# Designing a nanobody against a Solidesulfovibrio mobilization protein

The target is a mobilization protein from Solidesulfovibrio, possibly a single domain of it: MTTPARIDRLKAKKEEIEKQLAELEAREKSKARKEDNRLKVLIGAGILADAKIRPELAGEVQKILDRAITAKRDRDFLQEKGWLPRQPTTGNREEK

The starting binder is a nanobody, numbered sequentially along the chain: EVQLVESGGGLVQAGGSLRLSCVASGITYYLGFMAWYRQPPGNERDWVATIWSGTIEYADSVKGRFTVSRDNAKNTLYLQMNSLEPEDTATYYCWDAANQIWGQGTLVTVSS

Modelled complex:
């Protein structure tokens, strides 16, 4: 095998390994995202089970949401569900 | 400014019924997360019922006797109380999560 042919063979193996690594990294990222989402759902369900009967806890949750949730679409949803106050605005309520 | 005003309290004989109203005045007209509480004389405020996210939940002591409803057009939350017992005697309060406010309360007295 000539030196140029040996170099091409090594480059092909390198490219195959890089592809396999990228696929494994994507799978790990997807798993981590799914676990993070499940954790958020469980924490939320636990906190909300108490908040609906304890106004002091519901108040703390509302303060956290008001501070942490900034996207207009998400704030509009929270207002609709009764977690954030609605503002009477004429003509300034733009689409999402 | 948003305010809650309860009404409909009064004196009723055991086994009777009352309907309480909680009118929300101001800029809020969607009743998405609200609750009823009661404070018996000389006792702590107790949870009665909550409406939120399209569901309604009741304390065990009132299930089957009390019903929550709402009229969004009138910004009003209702508490229908049936089969009243002397232990239901209390000042009844409504509470709104979005504004974190309480009403002034309405007194319900159930005589034996």
């Amino acid at each position: 095998m000539t030196t140029p042919a040996r170099i091409d063979r090594l480059k092909a193996k390198k490219e195959e390994i890089e592809k396999q690594l990228a696929e494994l990294e994507a799978r790990e990222k997807s798993k981590a995202r799914k676990e993070d989402n499940r954790l958020k759902v469980l924490i939320g369900a636990g906190i909300l089970a108490d908040a609906k009967i304890r106004p002091e806890l519901a108040g703390e949750v509302q303060k956290i949401l008001d501070r942490a949730i900034t996207a207009k679409r998400d704030r509009d949803f929270l207002q609709e569900k009764g977690w954030l106050p609605r503002q009477p605005t004429t003509g300034n309520r733009e689409e999402k | 400014e948003v305010q809650l005003v309860e009404s409909g309290g009064g004196l009723v004989q055991a086994g009777g019924s009352l309907r309480l109203s909680c009118v929300a005045s101001g800029i809020t007209y969607y009743l998405g997360f609200m609750a009823w509480y009661r404070q018996p004389p000389g006792n702590e405020r107790d949870w009665v019922a909550t409406i939120w996210s399209g569901t309604i939940e009741y304390a065990d002591s009132v299930k089957g006797r009390f019903t929550v409803s709402r009229d969004n057009a009138k910004n009003t939350l209702y508490l229908q109380m049936n089969s009243l017992e002397p232990e239901d005697t209390a000042t009844y309060y409504c509470w709104d999560a979005a504004n974190q406010i309480w009403g002034q309360g309405t007194l319900v007295t159930v005589s034996s």

All structures and binding effects described here are predicted by computation, and none has been measured.

## Round 1: Gln100 to Tyr

The binder's Gln100, in CDR3, rests against the target's Gly59 and forms a hydrogen bond with its Gln62. It is replaced by tyrosine.

Predicted affinity is much lower, and the starting design remains the parent sequence. The variant has no reliable modelled binding position, so its contacts cannot be read. Losing the hydrogen bond or accommodating a bulky ring may be too costly in this particular sequence.

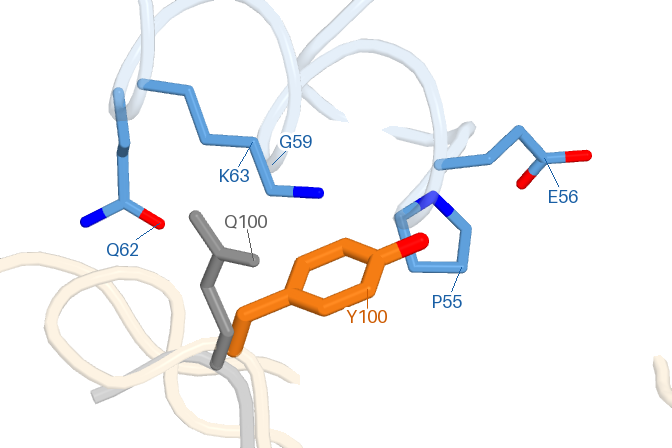
Gln100 to Tyr near the target's Pro55, Gly59 and Gln62, with the old side chain in gray, the new one in orange and target residues in blue. In every panel, a dashed line is a polar contact in that particular model; the discussion ignores those that don't recur across predictions.

## Round 2: Glu57 to Asp and Asn99 to Tyr

Two binder residues change together. Glu57, in CDR2, lies against the target's Lys52 and forms a salt bridge with it, while Asn99, in CDR3, only grazes the target's Pro85.

The pair gives higher predicted affinity and becomes part of the parent sequence. Asp57 keeps both the contact and the salt bridge with a shorter side chain. Tyr99 lies against Pro85 and hydrogen-bonds to the backbone of the target's Arg86, and the binder's Tyr37 gains contact with the target's Ile53. Aromatic rings pair well with proline, which makes the tyrosine a plausible contributor, but this round cannot separate the two replacements.

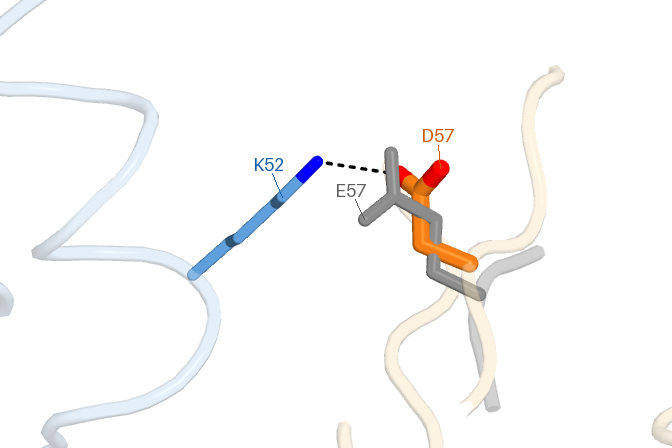
Glu57 to Asp beside the target's Lys52.

## Round 3: Tyr99 to Ser

Serine keeps a hydroxyl group at binder position 99 but removes the ring. The outgoing tyrosine touches the target's Pro85 and bonds to the backbone of Arg86.

Predicted affinity is lower, so Tyr99 stays. Ser99 makes no lasting contact with the target, and the binder's Tyr37 no longer leans on the target's Ile53. Serine is probably too short to reach this loop. With Asp57 held constant, the comparison shows that the side chain at 99 matters in its own right.

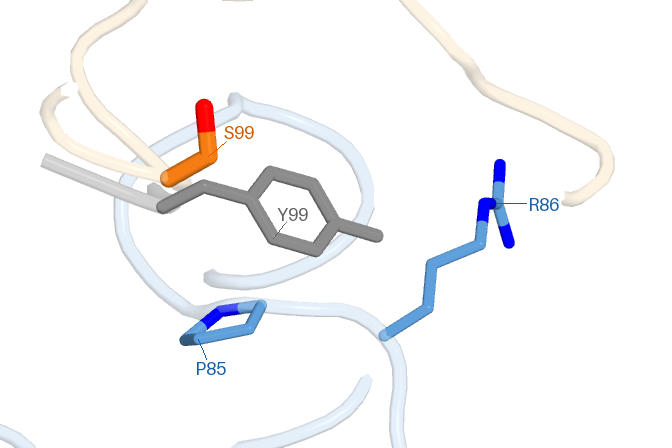
Tyr99 to Ser near the target's Pro85 and Arg86.

## Round 4: Phe33 to Asp

The binder's Phe33, in CDR1, sits among the target's Lys52, Ala58, Gly82 and Trp83. Aspartate exchanges its ring for a small, negatively charged group.

The result is a much lower predicted affinity, and the parent sequence is unchanged. No dependable arrangement of the complex emerges. Despite the nearby lysine, this site is largely nonpolar, and a carboxylate would probably shed its water there with little in return while leaving the ring's space empty.

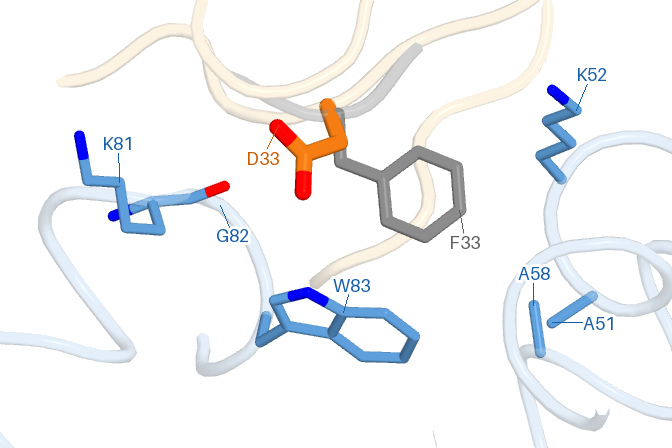
Phe33 to Asp, laid onto the parent's pose, among the target's Lys52, Ala58, Gly82 and Trp83.

## Round 5: Ala97 to Leu

In CDR3, the binder's Ala97 makes only glancing contact with the target's Gln62 and Gly82. Leucine extends its methyl group into a branched hydrocarbon chain.

Predicted affinity is higher, and Leu97 joins the parent sequence. It nestles against the target's Ala58 and Trp83, and its backbone hydrogen-bonds to Gln62. Nearby, the binder's Gln100 gains contact with Gln62 and a bond to the backbone of Gly59. Some contacts lapse: the binder's Phe33, Trp52 and Ala98 part from the target's Ala58, Trp83 and Leu84, respectively. Leucine appears to fill a hydrophobic recess that alanine leaves open, taking over some of the surface its neighbors covered.

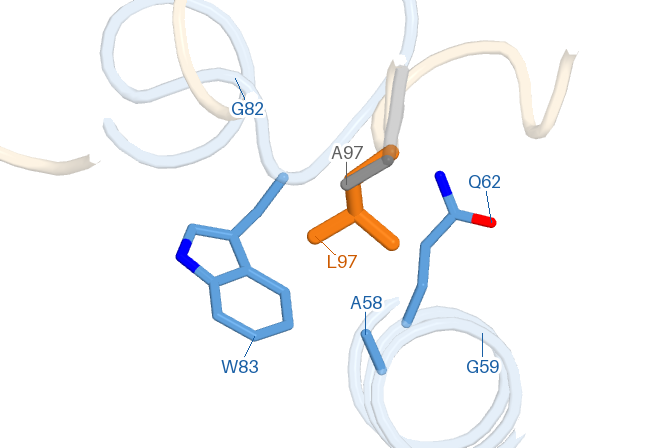
Ala97 to Leu near the target's Ala58, Gln62 and Trp83.

## Round 6: Ile27 to Leu

The binder's Ile27, in CDR1, just brushes the target's Gln87. Leucine has the same size but branches at a different carbon.

Predicted affinity is essentially unchanged, and the parent sequence keeps isoleucine. Leu27 has no persistent contact with the target. The position seems too peripheral for such a modest change of shape to matter.

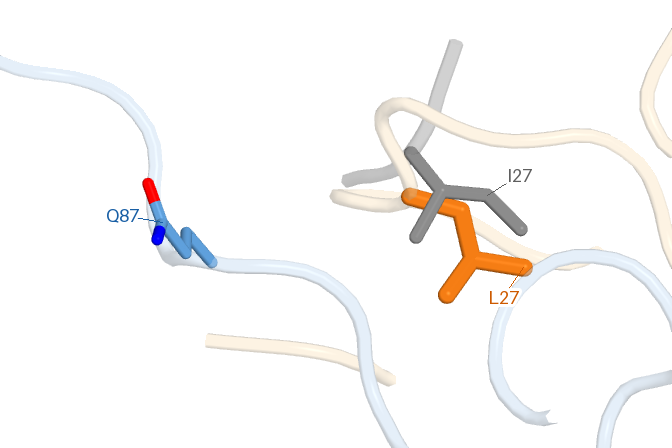
Ile27 to Leu near the target's Gln87.

## Round 7: Gly32 to Asp and Tyr99 to Gln

The binder's Gly32, in CDR1, lightly touches the target's Lys81 and Gly82. Tyr99 in the present parent sequence lies along the target's Pro85 and Gln87 and hydrogen-bonds to the backbones of Arg86 and Gln87.

Together the replacements leave predicted affinity much lower, and neither is kept. Asp32 contacts Lys81 without forming a salt bridge, while Gln99 only skims Pro85 and Arg86. The weakened hold on the target's loop could explain the decline. So could adding a side chain where glycine gave CDR1 room and flexibility, and the two effects cannot be told apart.

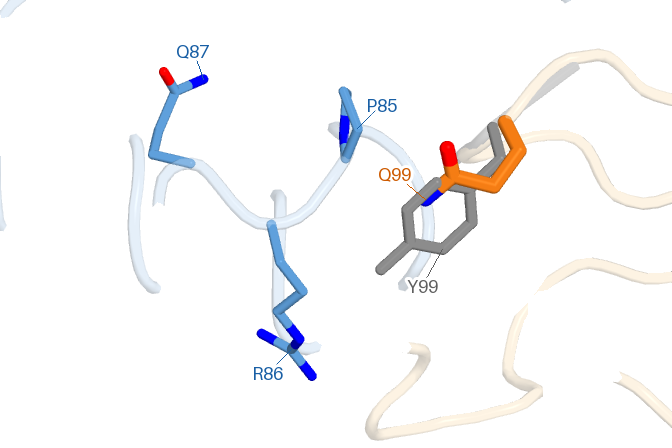
Tyr99 to Gln near the target's Pro85, Arg86 and Gln87.

## Round 8: Tyr99 to Phe and Gln100 to Leu

These replacements remove polar groups from adjacent CDR3 residues. Tyr99 touches the target's Pro85 and Gln87 and bonds to the backbone at Arg86 and Gln87. Gln100 both touches and hydrogen-bonds to the target's Gly59 and Gln62.

This variant has lower predicted affinity and is set aside. Phe99 retains only the Pro85 contact, and Leu100 lies against the target's Gln62 and Lys63. The binder's Leu97 trades its backbone bond to Gln62 for simple contact. The new nonpolar contacts apparently do not make up for the lost hydrogen bonds, though neither position can be singled out.

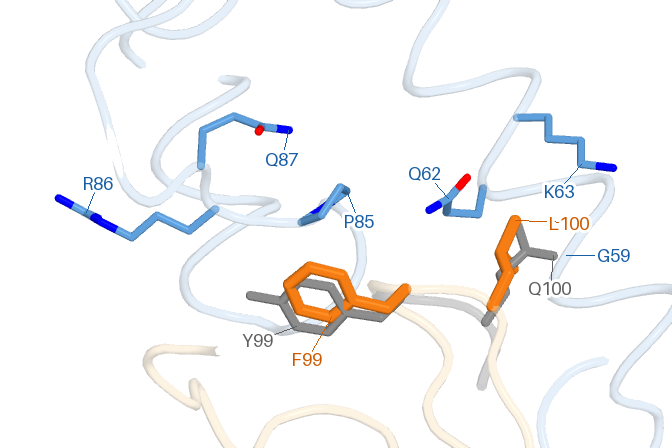
Tyr99 to Phe and Gln100 to Leu near the target's Gly59, Gln62, Lys63 and Pro85 to Gln87.

## Round 9: Tyr99 to Asp

A negative charge now takes the place of the binder's Tyr99, whose ring and hydrogen bonds engage the target's loop from Pro85 to Gln87.

Predicted affinity is about the same, and the parent sequence retains tyrosine. Asp99 forms a salt bridge with the target's Arg86, as does the binder's Asp96. The binder's Tyr30 gains a backbone bond to Arg86 and contact with the target's Gln79, while Gln100 loses its bond to Gly59. Charge pairing seems to compensate for the missing ring. This loop can evidently be engaged in more than one way, and a short side chain can serve if it complements the arginine.

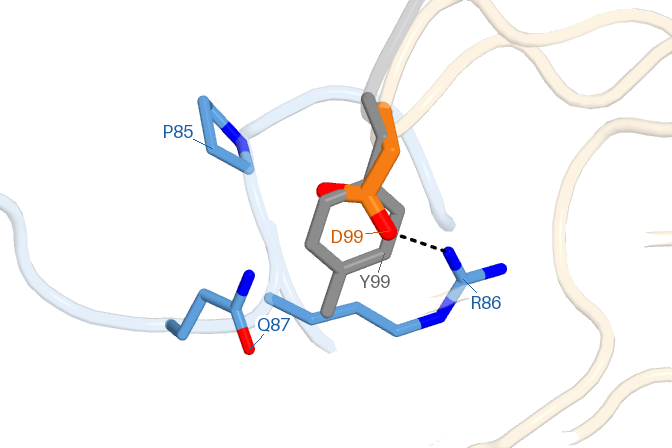
Tyr99 to Asp near the target's Pro85, Arg86 and Gln87.

## Round 10: Gln100 to Tyr

The replacement from round 1 returns in a parent sequence that now carries Asp57, Leu97 and Tyr99. Here the binder's Gln100 rests on the target's Gly59 and Gln62, with hydrogen bonds to the backbone of the former and the side chain of the latter.

This time predicted affinity is higher, and Tyr100 is carried forward. It gives up the hydrogen bonds and lies against the target's Pro55 and Gly59, while the binder's Leu97 gains contact with Gln62. Glycine leaves an open patch on a helix that suits a flat ring. The intervening replacements may anchor CDR3 well enough for tyrosine to use that patch, although the contacts do not establish why the outcome reverses. A replacement's effect can depend on the sequence around it.

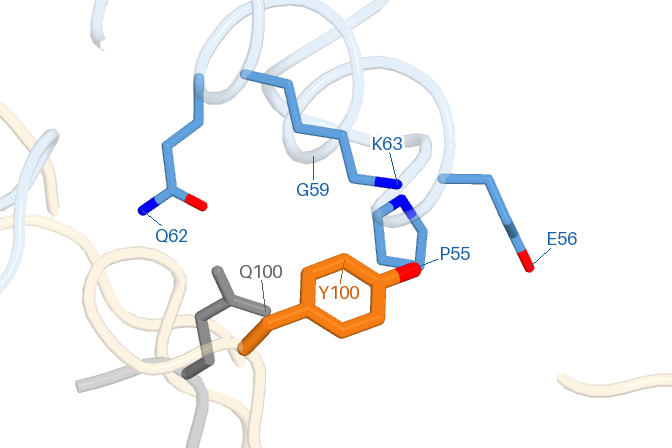
Gln100 to Tyr near the target's Pro55, Gly59 and Gln62.

## Round 11: Phe33 to Ile

The binder's Phe33 now contacts the target's Gly82 and Trp83. Isoleucine is also hydrophobic, but smaller and branched near the backbone.

Predicted affinity is much lower, and phenylalanine remains. Ile33 reaches the same residues, yet the nanobody shifts on the target. Its Tyr37 loses both its contact and its backbone bond with the target's Ile53, and its Thr50 no longer presses on Lys52. New CDR3 interactions with the target's Leu84, Pro85 and Gln87 do not compensate. Taken with round 4, this suggests that the ring's size and flatness help seat the whole binder.

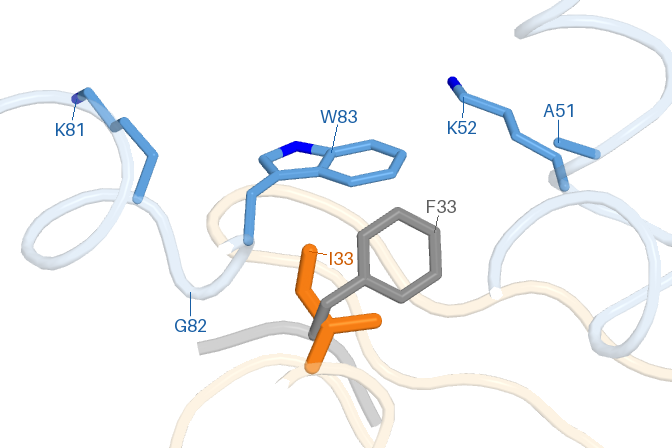
Phe33 to Ile near the target's Lys52, Gly82 and Trp83.

## Round 12: Thr50 to Asn

In CDR2, the binder's Thr50 touches the target's Lys52 and hydrogen-bonds to its backbone. Asparagine offers an amide in place of the hydroxyl and methyl groups.

With predicted affinity much lower, the replacement is dropped. Asn50 preserves the hydrogen bond but loses the close packing, and the binder moves. Its Trp47 loses a bond to the Lys52 backbone, while its Tyr37 and Trp52 separate from the target's Ile53 and Leu48. Trp52 and Ala98 pick up the target's Trp83 and Leu84. Threonine's compact shape probably lets the surrounding aromatic residues settle into place.

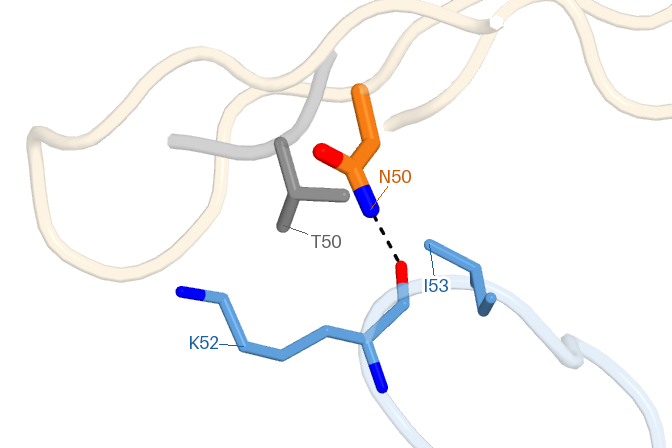
Thr50 to Asn beside the target's Lys52 and Ile53.

## Round 13: Trp95 to Asp

The binder's Trp95, at the base of CDR3, covers the target's Pro55 and Ala58. It is exchanged for aspartate.

Predicted affinity comes out much lower, so the parent sequence stands. The model finds no convincing way to place this variant on the target. Removing the large indole likely opens a cavity, and neither proline nor alanine offers a partner for the new charge.

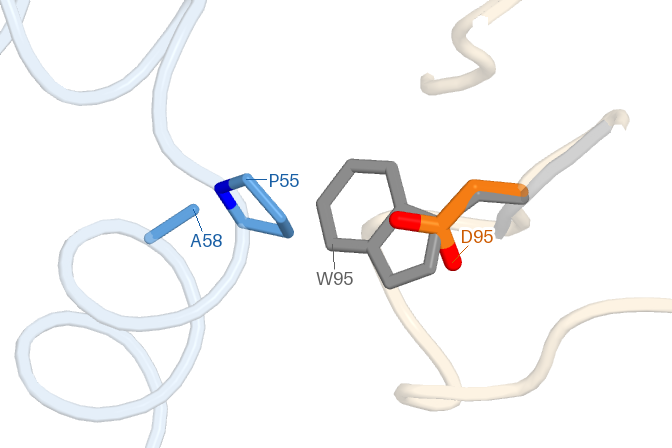
Trp95 to Asp, laid onto the parent's pose, near the target's Pro55 and Ala58.

## Round 14: Tyr100 to Asn

Asparagine puts a short amide at binder position 100, where tyrosine lies across the target's Pro55 and Gly59.

The change yields lower predicted affinity and is not adopted. Asn100 keeps no regular contact with the target. The binder's Trp47 and Thr50 each lose an interaction with the target's Lys52, and Ala98 exchanges contact with Gly82 for Leu84. Asparagine seems too short either to cover the helix as tyrosine does or to make glutamine's hydrogen bonds.

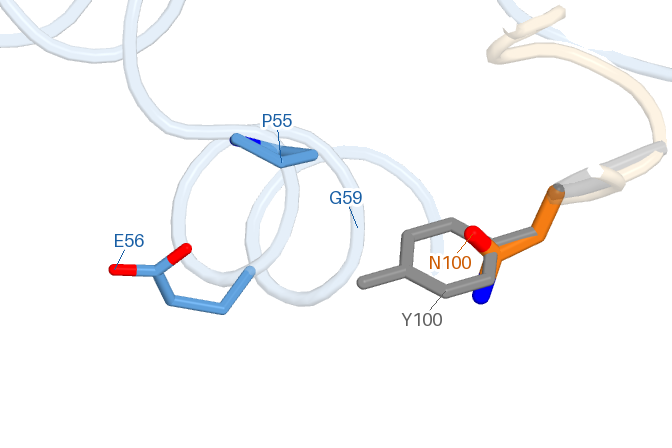
Tyr100 to Asn near the target's Pro55, Glu56 and Gly59.

## Round 15: Leu97 to Asn and Tyr99 to His

The binder's Leu97 contacts the target's Ala58, Gln62 and Trp83, with a backbone bond to Gln62. Tyr99 touches the target's Pro85 and bonds to the backbone of Arg86.

For the double replacement, predicted affinity is much lower, and both parent residues stay. Asn97 keeps the backbone bond and the Trp83 contact and adds a bond to the backbone of Gly82, but loses its packing against Ala58 and Gln62. His99 retains only Pro85. Elsewhere, the binder's Tyr100 leaves the target's Pro55, and Trp47 loses its bond to Lys52. A polar group in the hydrophobic recess and a shorter reach at 99 could each contribute.

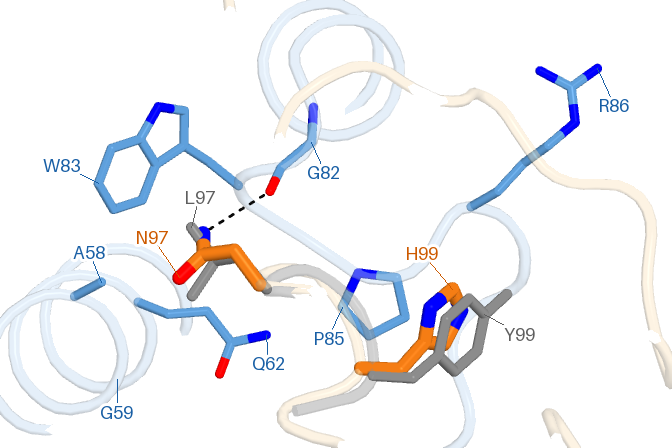
Leu97 to Asn and Tyr99 to His near the target's Ala58, Gln62, Trp83, Pro85 and Arg86.

## Round 16: Leu97 to Trp

Tryptophan enlarges the hydrophobic side chain at binder position 97, where leucine fits among the target's Ala58, Gln62 and Trp83.

Much lower predicted affinity follows, and leucine is retained. No trustworthy model of the bound variant is obtained. The recess probably has room for more than alanine but not for a rigid double ring.

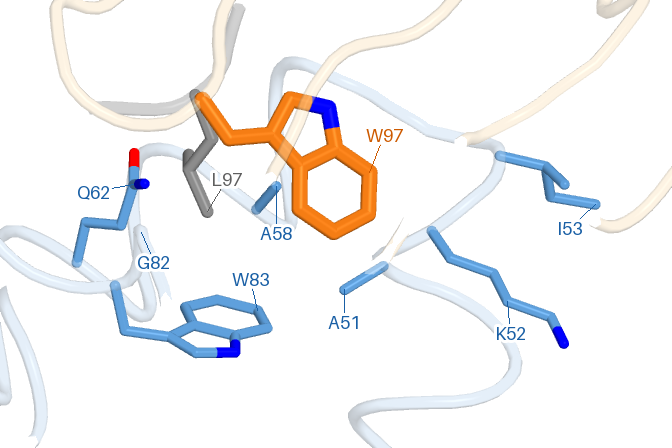
Leu97 to Trp near the target's Ala58, Gln62 and Trp83.

## What this target wants from a binder

The best design is the parent sequence from round 10: EVQLVESGGGLVQAGGSLRLSCVASGITYYLGFMAWYRQPPGNERDWVATIWSGTIDYADSVKGRFTVSRDNAKNTLYLQMNSLEPEDTATYYCWDLAYYIWGQGTLVTVSS

It combines Glu57 to Asp, Ala97 to Leu, Asn99 to Tyr and Gln100 to Tyr. Its predicted affinity is much higher than that of the starting design, and its interface is modelled with moderate confidence.

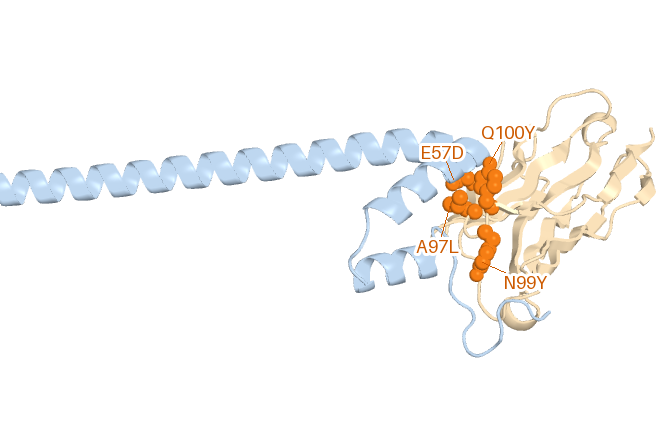
The final complex, with the target in pale blue, the binder in pale orange and side chains that differ from the start as orange spheres.

The predictions favor a closely fitted hydrophobic center: the binder's Phe33 against the target's Gly82 and Trp83, Trp95 over Pro55 and Ala58, and a medium-sized leucine at 97 between Ala58 and Trp83. Compact Thr50 suits the target's Lys52, where the binder's Asp57 supplies a salt bridge. The framework residues Tyr37, Trp47 and Trp102 also contact the target around Ile53 and Pro55, though their importance is untested.

Toward the edge, binder position 99 favors a side chain that engages the target's Pro85 and Arg86 loop, either tyrosine through its ring and hydroxyl or aspartate through its charge. Position 100 favors tyrosine over the target's Pro55 and Gly59, but only in the sequence that already carries the other three replacements.

The predictions argue against aspartate at binder positions 33 or 95, isoleucine at 33, asparagine at 50, an oversized ring at 97, and short neutral side chains that fail to reach the target from 99 or 100.